# Fitting a nanobody to ribulose-phosphate 3-epimerase

A patch that mixes oily side chains, charges and exposed backbone poses a chemical problem: a binder must cover the hydrophobic parts without stranding polar groups away from water. Here the patch belongs to ribulose-phosphate 3-epimerase from the Terrabacteria group, and the binder is a nanobody. All structures and outcomes are computed, with no experiment behind them.

Target: MSRIAASVLAADFGRLGEVVAESEAAGVDRFHLDVMDGHFVPNLTFGPVVIEAIRKRTDRPLDVHAMVREPERLAPDLVRAGADLLAFHLEATPHPHRLLEAIRGLGAKAGIAVNPGTPVEALADLLELTDQVLLMSVNPGFAGQRFIERTYRRLETLVRMRRDEGLGFEIAVDGGVKPENAGRLAGLGADVLVAASGLYNGRPVAENLAAYREALGDPGGALPR

Starting nanobody: QVQLVESGGGSVQAGGSLRLSCAASGNTSKIPIMGWFRQGPGKEREGVASILLEDDVSYYTDSVKGRFTISQDNAKNTIYLQMNSLKPEDTAMYFCAGLSLESASEGDYAAINYWGRGTQVTVSS

Numbering runs sequentially along each chain, not by an antibody scheme. Each candidate makes replacements in the reference, the best nanobody so far.

## 1. A111H

Does A111H impair binding?

Result: No, predicted binding is left intact. In CDR3, alanine only grazes the target's N43, L44 and T45, while histidine reaches its L9 and hydrogen-bonds to the backbone there. Lost contacts with the target's H39 and M36 may offset that gain. The starting design remains the reference.

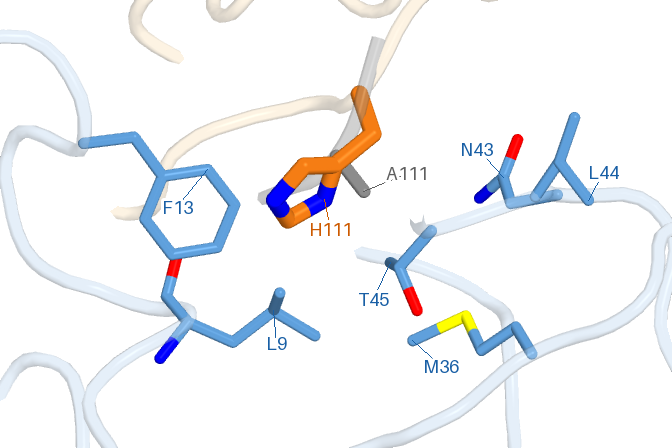
A111H near the target's L9, F13 and N43, with the old side chain gray, the new one orange and target residues blue. Each close-up shows one of several predicted models, with close polar atoms joined by dashes; the description keeps to bonds found in a majority of the models.

## 2. L101S/A111H

How would you describe the impact of L101S/A111H?

Result: Positive, by prediction, and this becomes the reference. Leucine in CDR3 merely rests against the target's D12 and F13; serine hydrogen-bonds to D12 and the F13 backbone. The binder's H111 and Y109 also bond to the target's L9–A11 backbone. Since A111H alone was neutral, serine appears to make the difference, perhaps by suiting this polar loop edge.

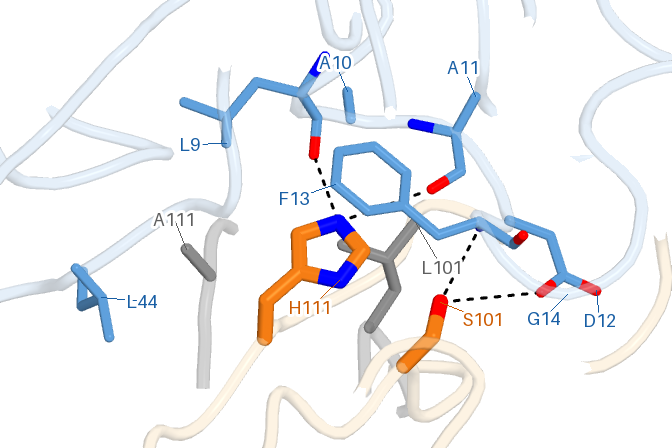
L101S/A111H beside the target's L9, A11, D12 and F13.

## 3. S50N/S101H/G107F

If S50N/S101H/G107F were the only difference from the reference, would binding remain the same?

Result: No, predicted binding falls sharply, and no reliable pose emerges. In the reference, S50 of CDR2 touches the target's F46, S101 bonds to its D12, and G107 of CDR3 pairs backbones with its G202. Larger residues could crowd any of these spots.

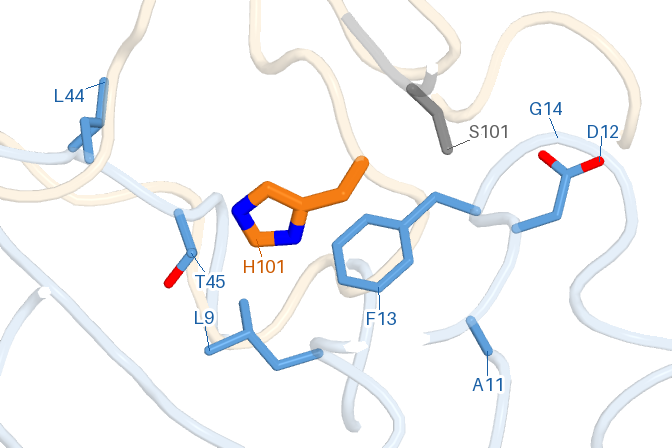
S101H laid onto the earlier pose, near the target's D12 and F13.

## 4. S58T

Does S58T reduce binding?

Result: No, it increases predicted binding and joins the reference. Either residue at this CDR2 position only brushes the target's V49 and E52, so contacts do not explain the gain. Threonine's preference for extended strands may steady the binder.

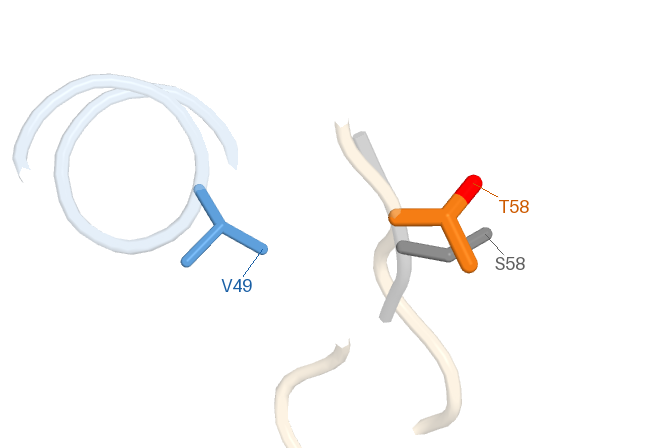
S58T near the target's V49.

## 5. Y59F

Does Y59F make the nanobody stick better?

Result: No, predicted binding stays roughly level, and tyrosine is kept. Both rings at this CDR2 position lie against the target's P48, V49 and D77. Phenylalanine gives up the hydrogen bond to D77 but reaches the target's R80 and A81, suggesting the hydroxyl is dispensable.

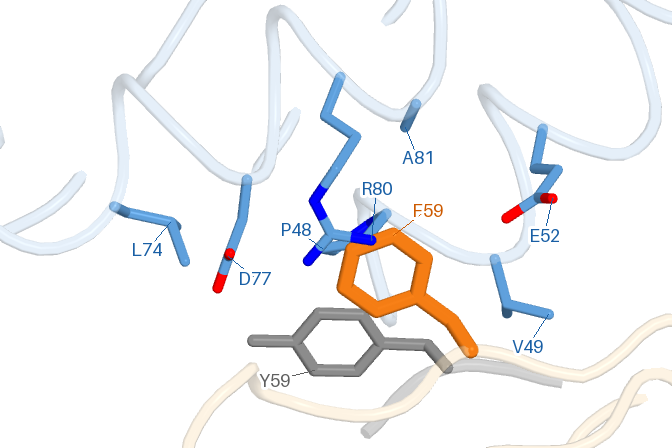
Y59F beside the target's P48, V49, D77 and R80.

## 6. Y109L/N113S

Is Y109L/N113S better, worse or equivalent?

Result: Much worse in the prediction. In CDR3, leucine still touches the target's A11 and D12 but loses tyrosine's backbone pairing with its A10. Serine, shorter than asparagine, drops the hydrogen bond to the target's L44 backbone. The binder's S101 also releases the target's D12. Either replacement could be responsible.

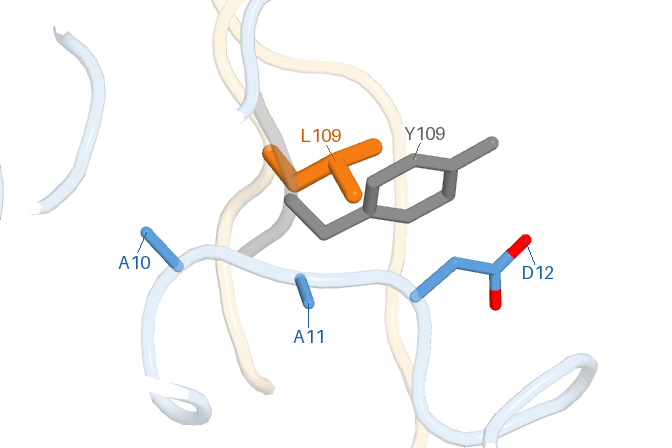
Y109L beside the target's A10, A11 and D12.

## 7. S50K/E54H/L99A

Does S50K/E54H/L99A impair binding?

Result: Yes, predicted binding is severely impaired, with no trustworthy pose. The reference's E54 in CDR2 is peripheral, but its S50 and its CDR3 residue L99 both meet the target's F46. Placing a charge there while trimming away leucine's hydrophobic cover is plausibly costly, though the effects cannot be separated.

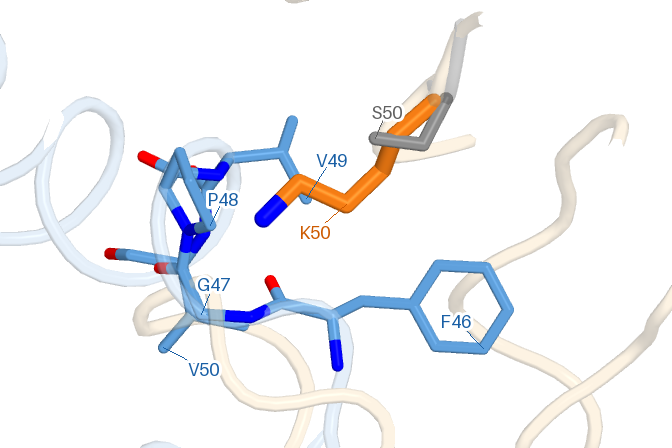
S50K laid onto the earlier pose, near the target's F46, P48 and V49.

## 8. I51V/L52K

What impact does I51V/L52K have?

Result: Strongly negative, most likely; the modelled complex has no dependable pose. In the reference's CDR2, I51 hardly reaches the target's V49, while L52 leans on its L16. Lysine would bring positive charge toward that leucine and the target's R57, but I51V is not cleared.

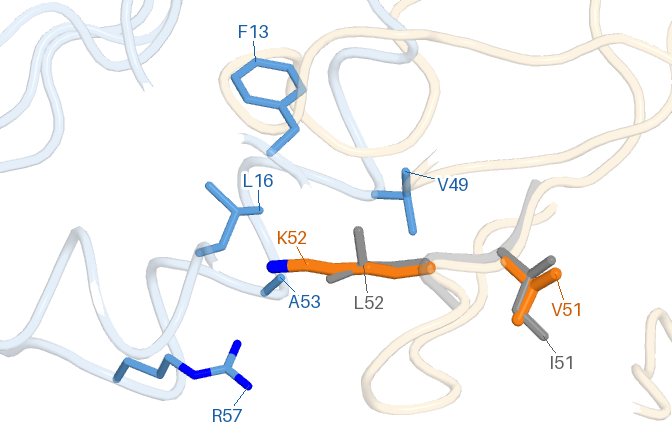
I51V/L52K laid onto the earlier pose, near the target's L16, V49 and R57.

## 9. G98T/G107D

With G98T/G107D as the only difference, would binding remain the same?

Result: No, it is predicted to drop steeply. Position 98, like glycine before it, only skims the target's F46. Aspartate at 107 loses the backbone bond to the target's G202 and sits loosely by its G144 and Q145. The binder's P32, L52 and S101 lose contacts too. CDR3 may need glycine's flexibility at one or both positions.

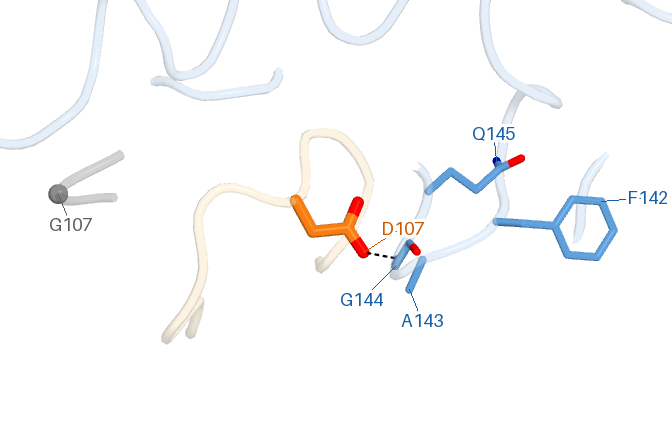
G107D near the target's G144 and Q145, with the old binder laid onto the new pose.

## 10. S50Y

Does S50Y reduce binding?

Result: No, computed binding holds, and serine stays. Tyrosine extends serine's contact with the target's F46 to its P48 and V49. Meanwhile the binder's Y59 loses the target's V49, and its L52 shifts from the target's L16 to V49. The ring seems to redistribute packing without a net gain.

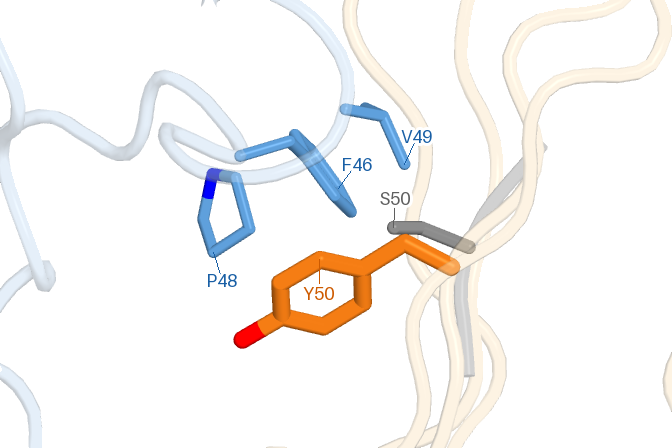
S50Y against the target's F46, P48 and V49.

## 11. H111L

Would H111L make the nanobody hold on better?

Result: No, predicted binding hardly moves, so histidine remains. Leucine touches the target's L9 and N43 without histidine's hydrogen bonds. The binder's S101 trades the target's D12 for its A11 backbone, which may compensate. Neither H111 nor the D12 bond looks indispensable.

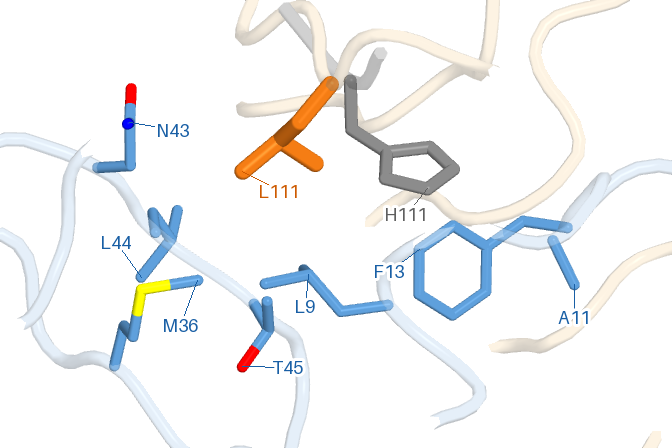
H111L among the target's L9, A11, F13 and N43.

## 12. I51V/L99F

Does I51V/L99F give a better, worse or equivalent binder?

Result: A far worse one, as modelled. Valine stays marginal to the target's V49. Phenylalanine keeps leucine's contacts with the target's F13, T45 and F46 and adds its L44, but the binder's L52, V57 and S101 lose contacts. The ring may wedge the surfaces apart, although I51V appears in both this setback and candidate 8.

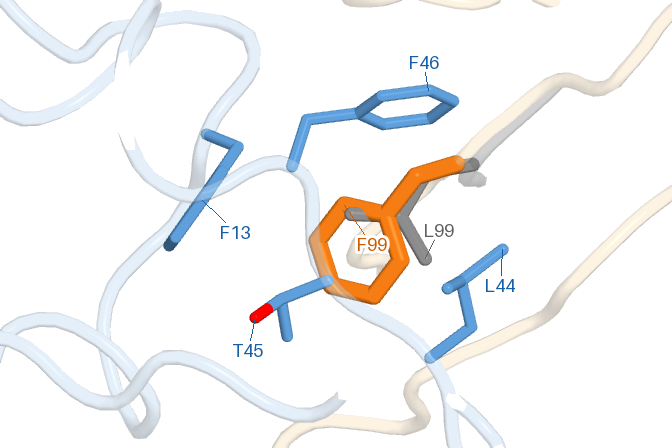
L99F against the target's F13, L44, T45 and F46.

## 13. I33S/L99I

Does I33S/L99I impair binding?

Result: Yes, heavily in the prediction, which finds no credible pose. The reference's I33 in CDR1 and L99 both cover the target's F13 and F46. Serine removes hydrophobic bulk and isoleucine branches closer to the backbone, so either might spoil the fit.

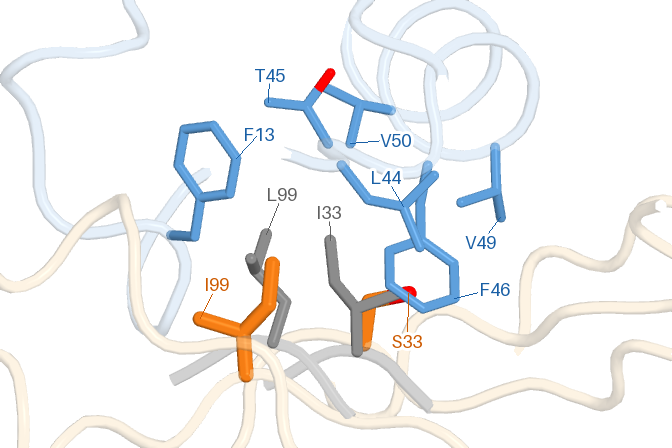
I33S/L99I laid onto the earlier pose, near the target's F13 and F46.

## 14. S101F/Y109R

How would you describe the effect of S101F/Y109R?

Result: Very negative, by prediction. Phenylalanine touches the target's F13 but cannot make serine's side-chain hydrogen bonds. Arginine bonds to the target's A10 backbone yet loses tyrosine's contacts with its A11 and D12. The binder's H111 also lets go of A11 and F13, suggesting a loosened grip on the whole target loop.

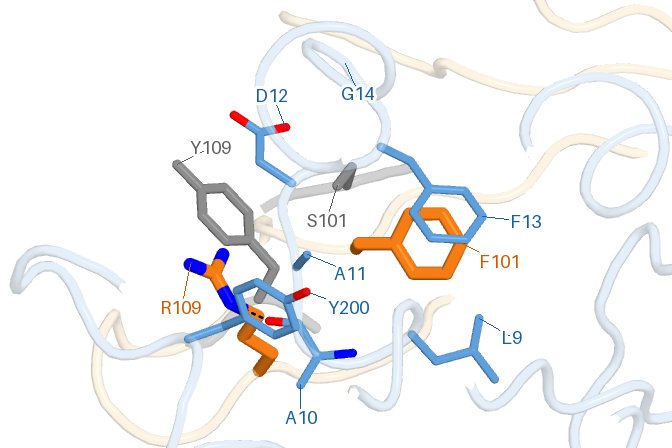
S101F/Y109R along the target's A10, A11, D12 and F13.

## 15. P32V/D55E/V57L

If only P32V/D55E/V57L changed, would binding remain the same?

Result: No, predicted binding increases, making this the reference. Each position keeps its partners: V32 in CDR1 meets the target's F13 and G14, while in CDR2, E55 forms a salt bridge with the target's R57 and L57 covers its V49, E52 and A53. Longer CDR2 side chains may reach more comfortably, but the contacts neither explain the gain nor single out a replacement.

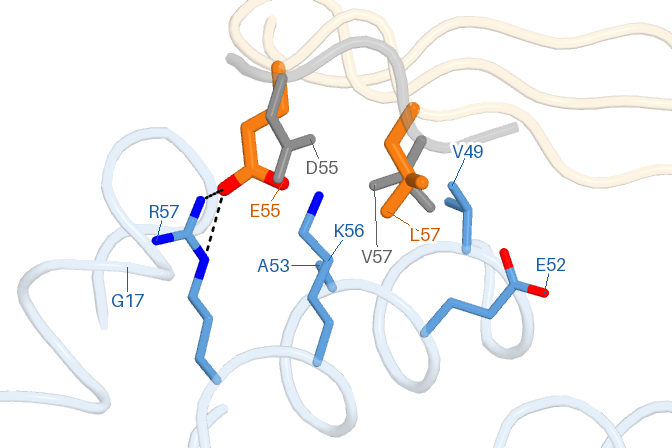
D55E/V57L facing the target's V49, E52, A53 and R57.

## 16. G35N

Does G35N reduce binding?

Result: Yes, predicted binding drops greatly. Glycine in CDR1 scarcely meets the target's F46, whereas asparagine presses against it. The binder's I33 loses that ring, and its L99 loses the target's T45. Glycine probably leaves room that a polar amide fills poorly.

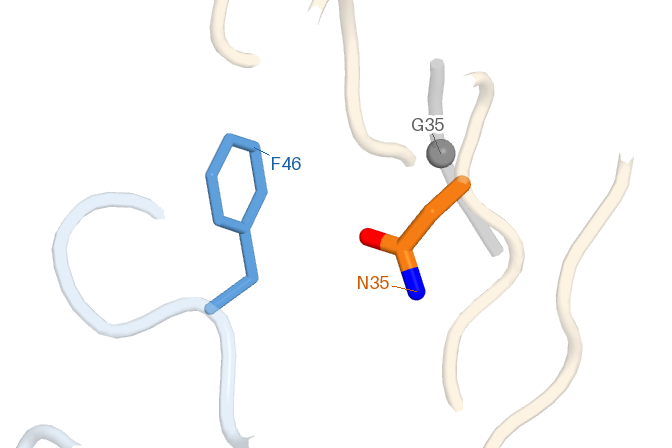
G35N next to the target's F46.

## 17. S50L

Does S50L make the nanobody stick better?

Result: No, predicted binding is worse. Leucine adds the target's V49 to serine's contact with its F46, but the binder's L99 loses the target's F13, and G107 its bond to the target's G202. Since the larger tyrosine was tolerated in the previous reference, shape may matter more than size.

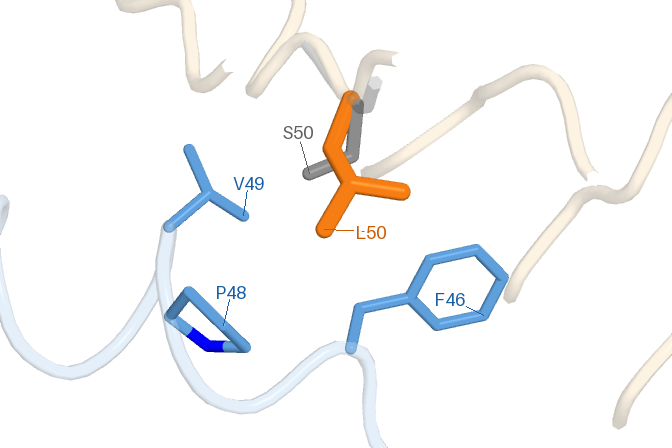
S50L beside the target's F46, P48 and V49.

## What this target wants

Candidate 15 is the best overall, carrying P32V/D55E/V57L/S58T/L101S/A111H, and is predicted to bind far better than the start.

Final nanobody: QVQLVESGGGSVQAGGSLRLSCAASGNTSKIVIMGWFRQGPGKEREGVASILLEEDLTYYTDSVKGRFTISQDNAKNTIYLQMNSLKPEDTAMYFCAGLSSESASEGDYAHINYWGRGTQVTVSS

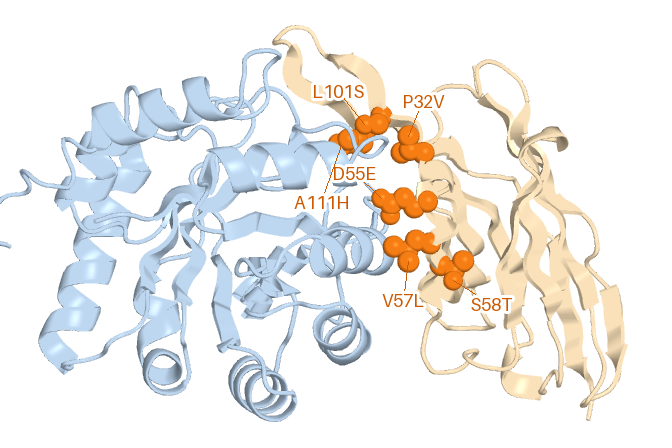
The final complex, with the target pale blue, the binder pale orange and side chains that differ from the start as orange spheres.

The predictions favor hydrophobic cover for the target's F13, L44 and F46, supplied by the binder's V32, I33, F37, L99 and W115, with glycine at 35 leaving room. Along the target's L9–F13 loop, they favor a small hydrogen-bonding residue at binder position 101, accompanied by Y109 and either histidine or leucine at 111. The binder's G107 and N113 add bonds to the target's backbone.

In CDR2, the favored design has an acid at 55 facing the target's R57, leucine at 57, threonine at 58 and an aromatic ring at 59 over the target's P48 and V49. Position 50 accepts serine or tyrosine.

The predictions disfavor asparagine at binder position 35 and leucine at 50. They also caution against lysine at 50 or 52 and against altering 99, 107 or 109, though those replacements were tested only in combinations. Added contacts near the target's F46 bring no predicted benefit when neighboring ones are lost.